The target is a protein containing an N-acetyltransferase domain. Its binding site spreads across several strands and the neighboring helices and loops, and it mixes hydrophobic, polar and charged side chains.

The target sequence is: MQIQHQDDAQQGEFFILNDQGDRIAEFNYIWQGPEKFVANHTWVDDSLRGQGVARKLLDAAVEFARQKHVKIVPICSYVEVMFRRDKSLADVAA

The starting design is an 83-residue minibinder: GVEDMTDEEVEQRFAIPQGPLSAVEQRLIQLLIRIVAMIQASPKGDRRALKRKYKRMFRRAMRKHGIKNRYLYRYIMYLLDNA

Co-folded model of the target and the binder:
Amino acid sequence: MQIQHQDDAQQGEFFILNDQGDRIAEFNYIWQGPEKFVANHTWVDDSLRGQGVARKLLDAAVEFARQKHVKIVPICSYVEVMFRRDKSLADVAA
Amino acid sequence: GVEDMTDEEVEQRFAIPQGPLSAVEQRLIQLLIRIVAMIQASPKGDRRALKRKYKRMFRRAMRKHGIKNRYLYRYIMYLLDNA
Repeated sequence: MQIQHQDDAQQGEFFILNDQGDRIAEFNYIWQGPEKFVANHTWVDDSLRGQGVARKLLDAAVEFARQKHVKIVPICSYVEVMFRRDKSLADVAA
Repeated sequence: GVEDMTDEEVEQRFAIPQGPLSAVEQRLIQLLIRIVAMIQASPKGDRRALKRKYKRMFRRAMRKHGIKNRYLYRYIMYLLDNA
């Protein structure tokens, strides 16, 4: 299962495709200035439940934020809850 | 509370029910990006009125299209408030 990443300097997404090219999981965001991006929506297809896919998407976004030295605004409920639960993510929490 | 939930329970409750955004929802986000840019290019004295105008516009558009996506609503309002 490979996470792909697209970013056009205004918005971006981390996503997973099935063998037919359909999206089956997605974390998307929009840049708000050069210092942070807003996590809008995280979803995982029913076929992927129980495999920790949402966490893998979050981990990819966190690594990207760390490399860019930016923060993530957790508008998405999943990201908001994970930021409250996991204090090791405090360095990227806006 | 959420601190007692497993990662799987958090995923099931907070990551899952909406699937990919609809075509209408995607178009609203594209419009939002353009409107935020326009507000940011406007004189600071005009921005409060513009934010109010477009918040009303997006609420009406979401109601017109039957969009009950609370994450999209929060997202739109956040970006307009912080434009």

Every structure and outcome here is a computed view of the interface, with nothing measured in a lab. Each step mutates the best design so far, and its mutations carry forward only if it improves on that design.

Does Q18M with P20V weaken predicted binding? Yes, it does, and the starting design stays. In the binder's loop, Gln18 rests against the target's His41 and Pro20 against its Trp43. The variant cannot be placed reliably on the target, so its contacts offer no explanation, and neither mutation can be singled out.

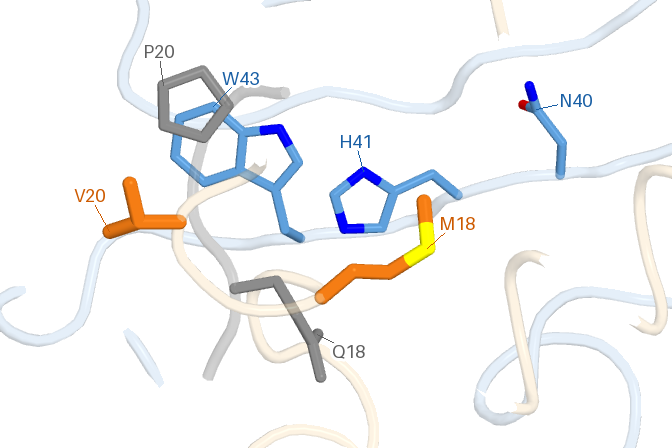
Q18M and P20V near target Asn40, His41 and Trp43, with old side chains in gray, new ones in orange and target residues in blue. The close-ups each come from a single predicted structure, whose polar contacts are dashed; the discussion ignores those that don't recur across predictions.

Does the variant with I16G and Y71D show enhanced predicted affinity? Yes, greatly enhanced, and it becomes the best design so far. Binder loop position 16 only grazes the target as either residue. In the binder's fourth helix, Tyr71 skims target Asn40 and Ser77, whereas Asp71 nestles against Cys76 and Ser77 and hydrogen bonds to the serine's backbone and side chain. A short carboxylate plausibly suits these donors, though the step does not separate the two mutations.

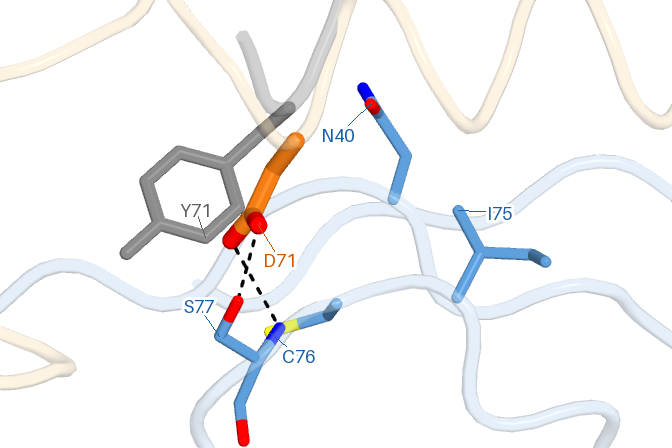
Y71D beside target Asn40, Ile75, Cys76 and Ser77.

Is the F14I variant predicted to be a poorer binder? No, a roughly equivalent one, so Phe14 stays in the binder's first helix. Both side chains lie against target Ser77, Tyr78 and Val81, which suggests that hydrophobic bulk matters more here than an aromatic ring.

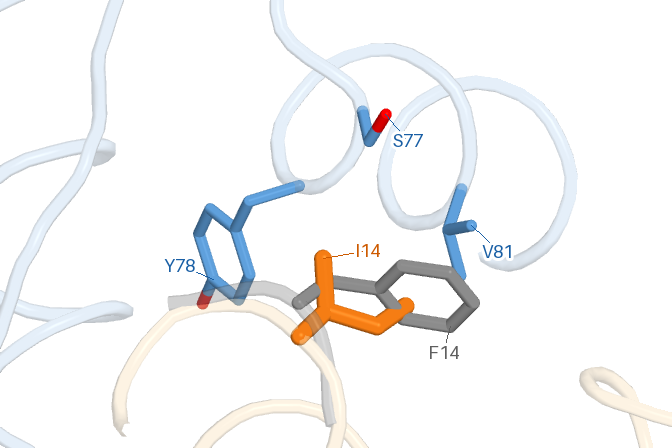
F14I beside target Ser77, Tyr78 and Val81.

Would the variant with A15K and G19Y bind better or worse? Far worse, in the prediction. Ala15, in the binder's first helix, fits against target Thr42 and Tyr78, while lysine gives up that fit and brings a positive charge near target Arg49. In the binder's loop, tyrosine loses the backbone hydrogen bond that Gly19 makes to target His41. Charge repulsion, a disturbed loop or both could be responsible.

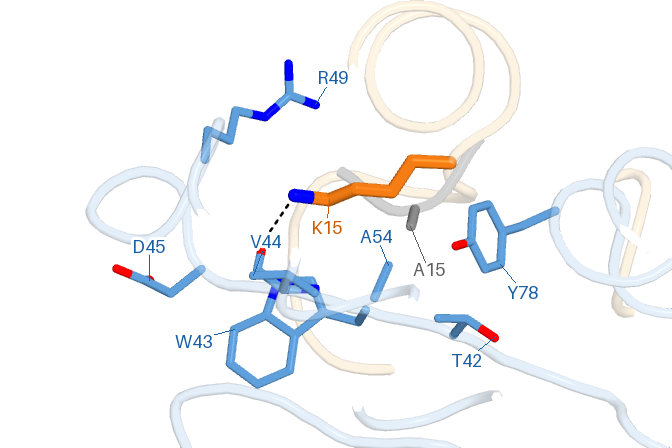
A15K with nearby target residues including Thr42, Val44, Arg49 and Tyr78.

Does G19W alone weaken modelled binding? Yes, severely. The tryptophan leans on target His41, but the backbone hydrogen bond is gone. Other binder residues let go too: Ala15 of target Thr42, Pro20 of Trp43, and Leu21 of Glu26. Glycine's small size and backbone freedom probably help the whole loop settle against the strands.

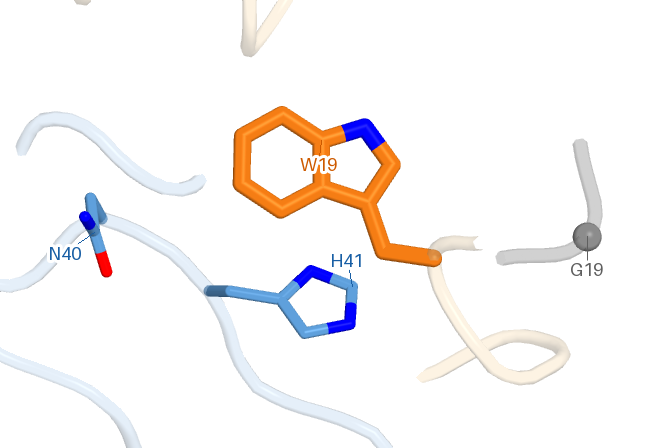
G19W near target Asn40 and His41, with the old binder laid onto the new pose.

Do E3D and V10Q together enhance computed affinity? No, they diminish it. Near the binder's amino terminus, Asp3 adds a backbone hydrogen bond to target Arg85, which Glu3 hardly reaches. In the first helix, Gln10 keeps valine's contacts with target Val81 and Arg85 but loses Tyr78. A polar amide may suit this largely hydrophobic patch less well, although the effects are mixed together.

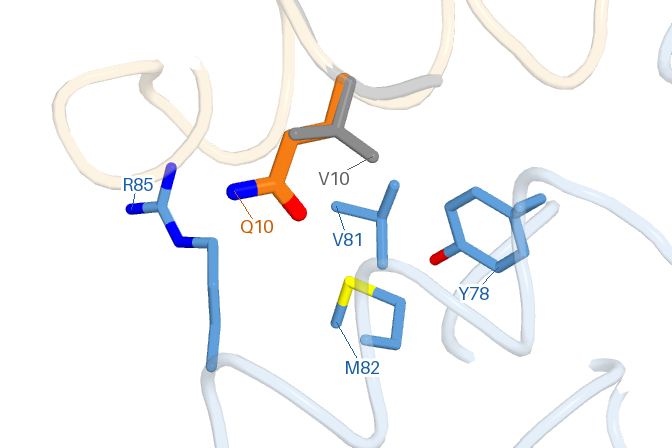
V10Q beside target Tyr78, Val81, Met82 and Arg85.

Is the variant with F14V and R74K a poorer binder than the best design so far? Yes, it is predicted to be poorer. Binder Val14 no longer reaches target Val81. In the fourth helix, Lys74 keeps arginine's salt bridge to target Glu80 and its hydrogen bond to the Ile75 backbone, but trades packing against Ile75 for a hydrogen bond to Ser77. Both mutations shed packing, and either could account for the decline.

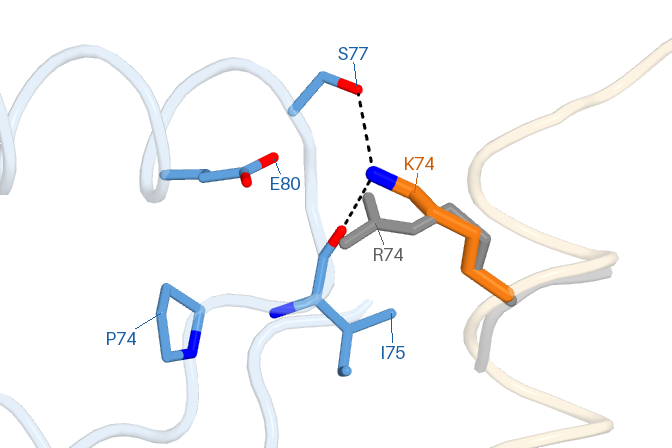
R74K beside target Pro74, Ile75, Ser77 and Glu80.

Would V10K be expected to bind better or worse? Worse. Binder Lys10 touches target Val81 and Met82, but it loses Tyr78 and sets a positive charge beside Arg85, whose salt bridge with binder Asp7 disappears. Glutamine and lysine both forfeit the contact with target Tyr78, suggesting that this spot favors a compact nonpolar residue.

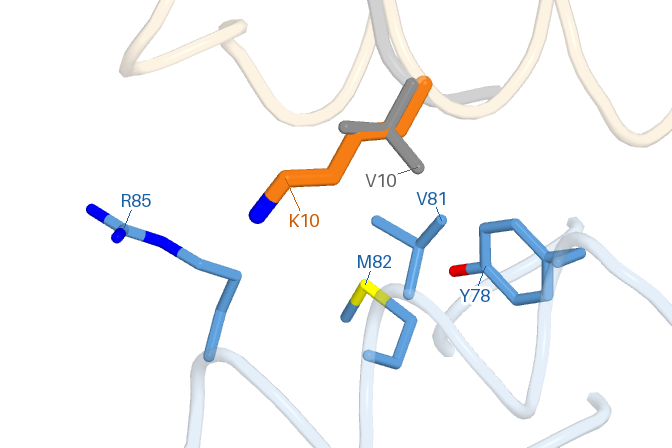
V10K beside target Tyr78, Val81, Met82 and Arg85.

Does G19Q weaken predicted binding? Yes, it does. Binder Gln19 finds no lasting partner, and the loop loses its backbone hydrogen bonds to target His41 and Glu26. Since a flexible polar side chain also falls short, as the aromatic ones do, the loop appears to depend on glycine itself.

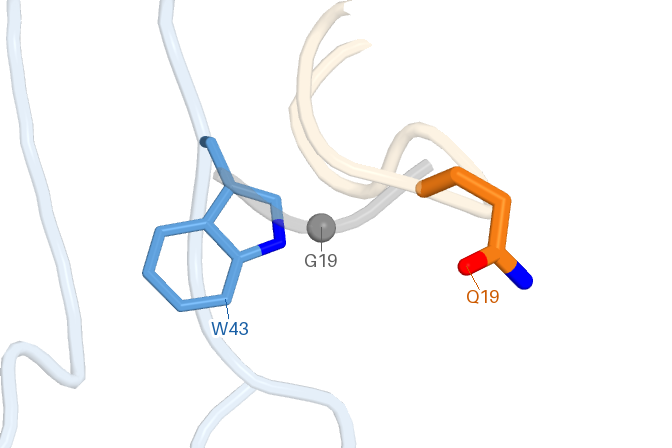
G19Q near target Trp43.

Does the variant with L21T and Q30T show enhanced modelled affinity? No, it is comparable, and neither mutation is kept. In the binder's loop, Thr21 preserves the backbone hydrogen bond to target Glu26 and replaces leucine's contact with His41 by hydrogen bonds to Glu26 and Asn28. In the second helix, Thr30 loses glutamine's hydrogen bond to target Gln11. These gains and losses may simply balance.

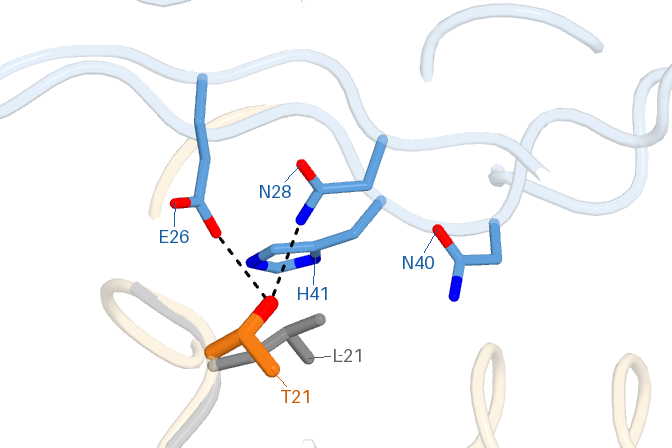
L21T beside target Glu26, Asn28, Asn40 and His41.

Is the L21P variant predicted to be a poorer binder? Yes, poorer. Binder Pro21 holds neither the backbone hydrogen bond to target Glu26 nor the contact with His41. Proline lacks a backbone amide hydrogen and restricts the chain's shape, and either property could unseat this part of the loop.

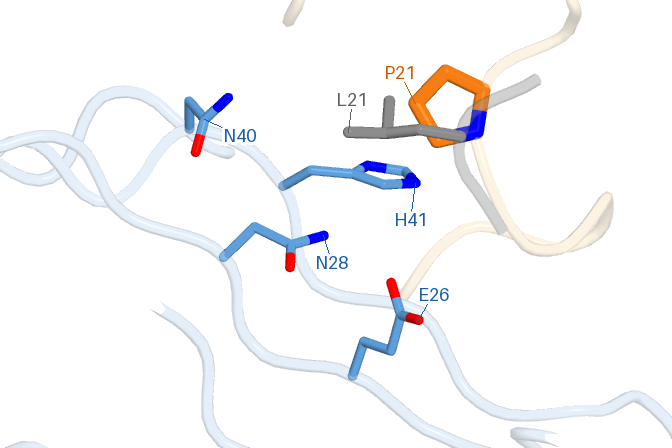
L21P beside target Glu26, Asn28, Asn40 and His41.

Would the variant with G16I and P20M bind better or worse? Far better, by prediction, and it becomes the best design so far. Binder position 16 returns to its starting isoleucine, which now lies against target Val44, Asp46 and Arg49, where glycine offered almost nothing. Binder Met20 keeps proline's contact with target Trp43 and extends to Arg23. The larger nonpolar side chains probably cover more of the target, but their separate shares are unknown.

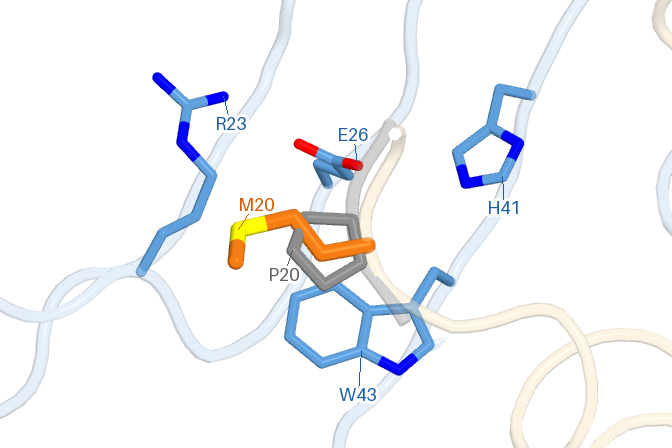
P20M beside target Arg23, Glu26, His41 and Trp43.

Does D71I with N82T weaken computed binding? Yes, sharply. Binder Ile71 touches target Ile75, Ser77 and Glu80, but its side chain cannot make aspartate's hydrogen bonds to Ser77. Farther along the same helix, Thr82 loses asparagine's faint contact with target Gln32. The binder shifts, and its Ala15 and Ile16 lose packing, as might happen if a polar anchor were released.

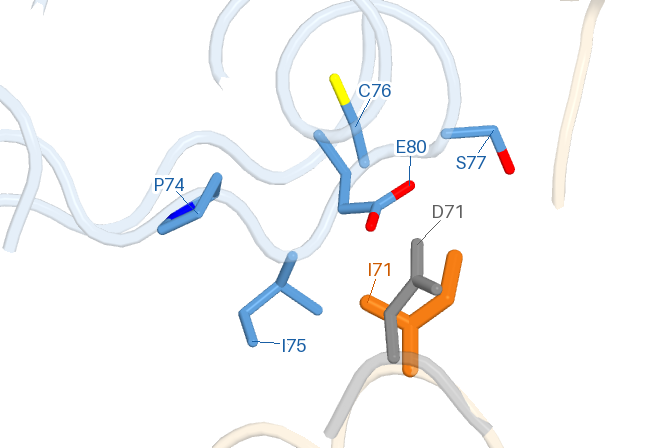
D71I near target Ile75, Cys76, Ser77 and Glu80, with the old binder laid onto the new pose.

Does L21G enhance predicted affinity over the best design so far? No, it greatly diminishes it. Binder Gly21 loses hold of target Glu26 and His41, while binder Ala15 parts from Thr42 and binder Ile16 from Val44 and Asp46. Glycine may leave the loop too loose. Both glycine and proline lose the backbone bond to Glu26 that leucine and threonine keep, so that bond seems important.

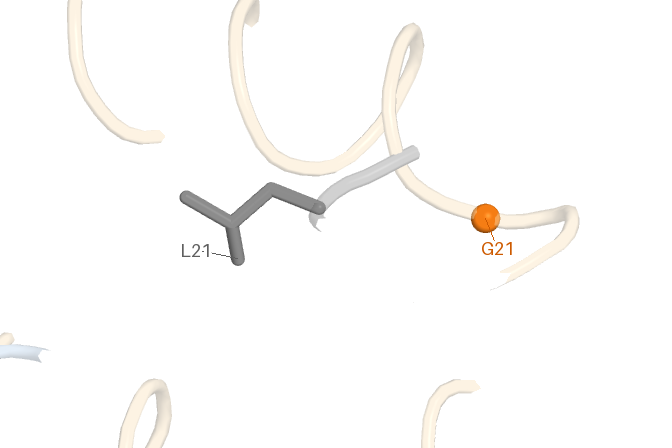
L21G with the old binder laid onto the new pose and no target residue close enough to be drawn.

Is the variant with M20L and Y78D a poorer binder? Yes, far poorer in the model. Binder Leu20 loses methionine's contacts with target Arg23 and Trp43. The binder's own Tyr78, in its fourth helix, hydrogen bonds to target Gln32 and covers Val38, Val73 and Ile75. Aspartate, short and charged, seems ill suited to that greasy patch and makes no stable contact. The pose moves, and either loss could be the cause.

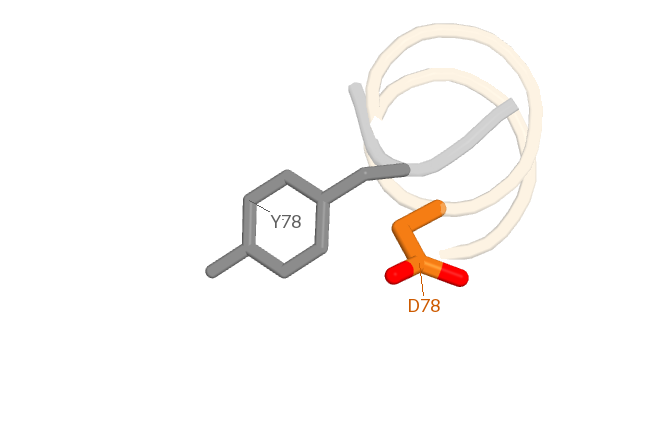
Y78D with the old binder laid onto the new pose and no target residue close enough to be drawn.

Would the variant with E3Q and D71L be expected to bind better or worse? Much worse. Binder Gln3 gains a hydrogen bond to the backbone of target Arg84 and rests on Arg85. Binder Leu71 meets target Ile75 and Cys76 but loses the hydrogen bonds to Ser77, and the binder shifts again. Both hydrophobic replacements point to a role for Asp71, although each comes with a second mutation.

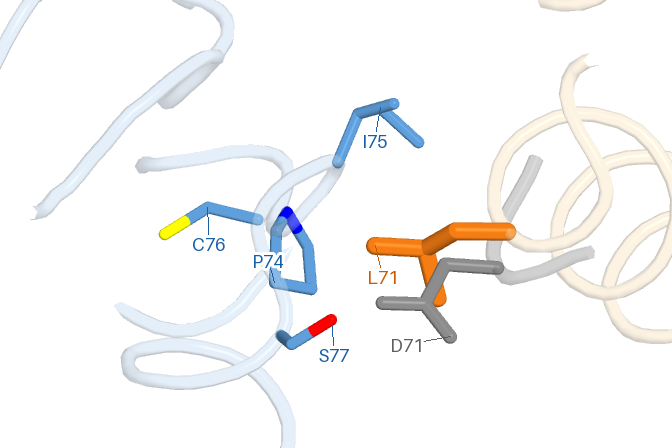
D71L near target Pro74, Ile75, Cys76 and Ser77, with the old binder laid onto the new pose.

Does Y75A weaken predicted binding? No, it strengthens it greatly, and the mutation is kept. In the binder's fourth helix, Tyr75 contacts target Ile30, Val38 and Asn40, while alanine retains only Asn40. Elsewhere, binder Leu21 gains contact with target Asn28, binder Ile29 with Ile30, and binder Ile33 with Gln10, although binder Gln30 loses its hydrogen bond to Gln11. The local contacts do not explain the gain, but removing the large ring may let the rest of the binder sit closer.

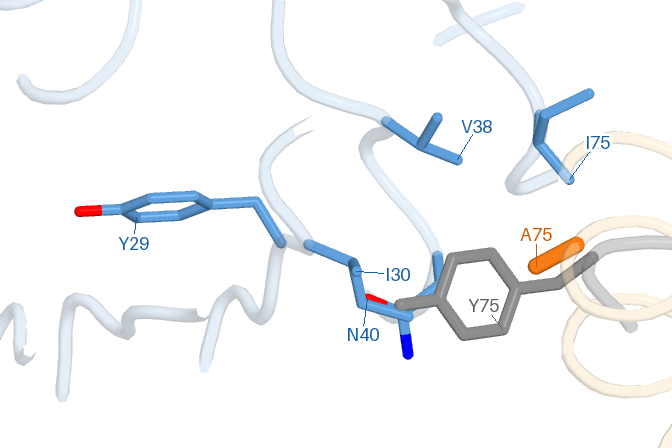
Y75A beside target Tyr29, Ile30, Val38, Asn40 and Ile75.

This variant is the best design overall. It differs from the start by P20M, Y71D and Y75A, and is predicted to bind far better, with a confidently modelled interface.

Its sequence is: GVEDMTDEEVEQRFAIPQGMLSAVEQRLIQLLIRIVAMIQASPKGDRRALKRKYKRMFRRAMRKHGIKNRDLYRAIMYLLDNA

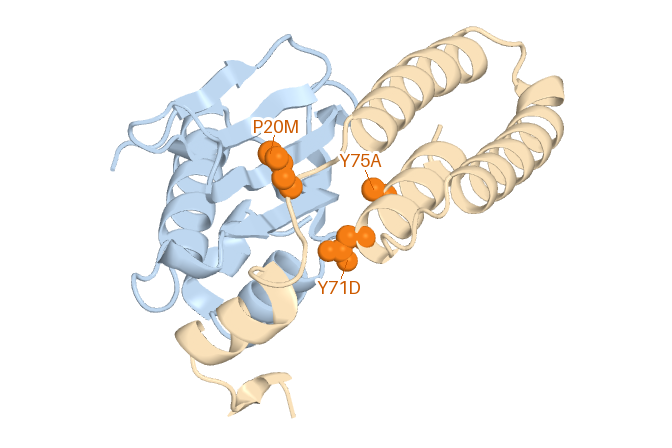
The final complex, with the target in pale blue, the binder in pale orange and side chains that differ from the start as orange spheres.

In the binder's first helix, the predictions favor nonpolar residues around target Tyr78 and Val81: a compact Val10, phenylalanine or isoleucine at 14, and a small Ala15. The binder's acidic Asp7 pairs with target Arg55 and Arg85. In the binder's loop, they favor Ile16 and Met20 together for packing, glycine at 19, and a residue at 21, such as leucine or threonine, that keeps the backbone bond to target Glu26.

In the binder's fourth helix, they favor Asp71 bonding to target Ser77, Arg74 pairing with target Glu80, a small alanine at 75, and Tyr78 over the target's hydrophobic patch. They disfavor lysine near the target's arginines, larger residues at 19, and proline or glycine at 21. On the evidence of paired mutations, they also argue against hydrophobic residues at 71 and aspartate at 78.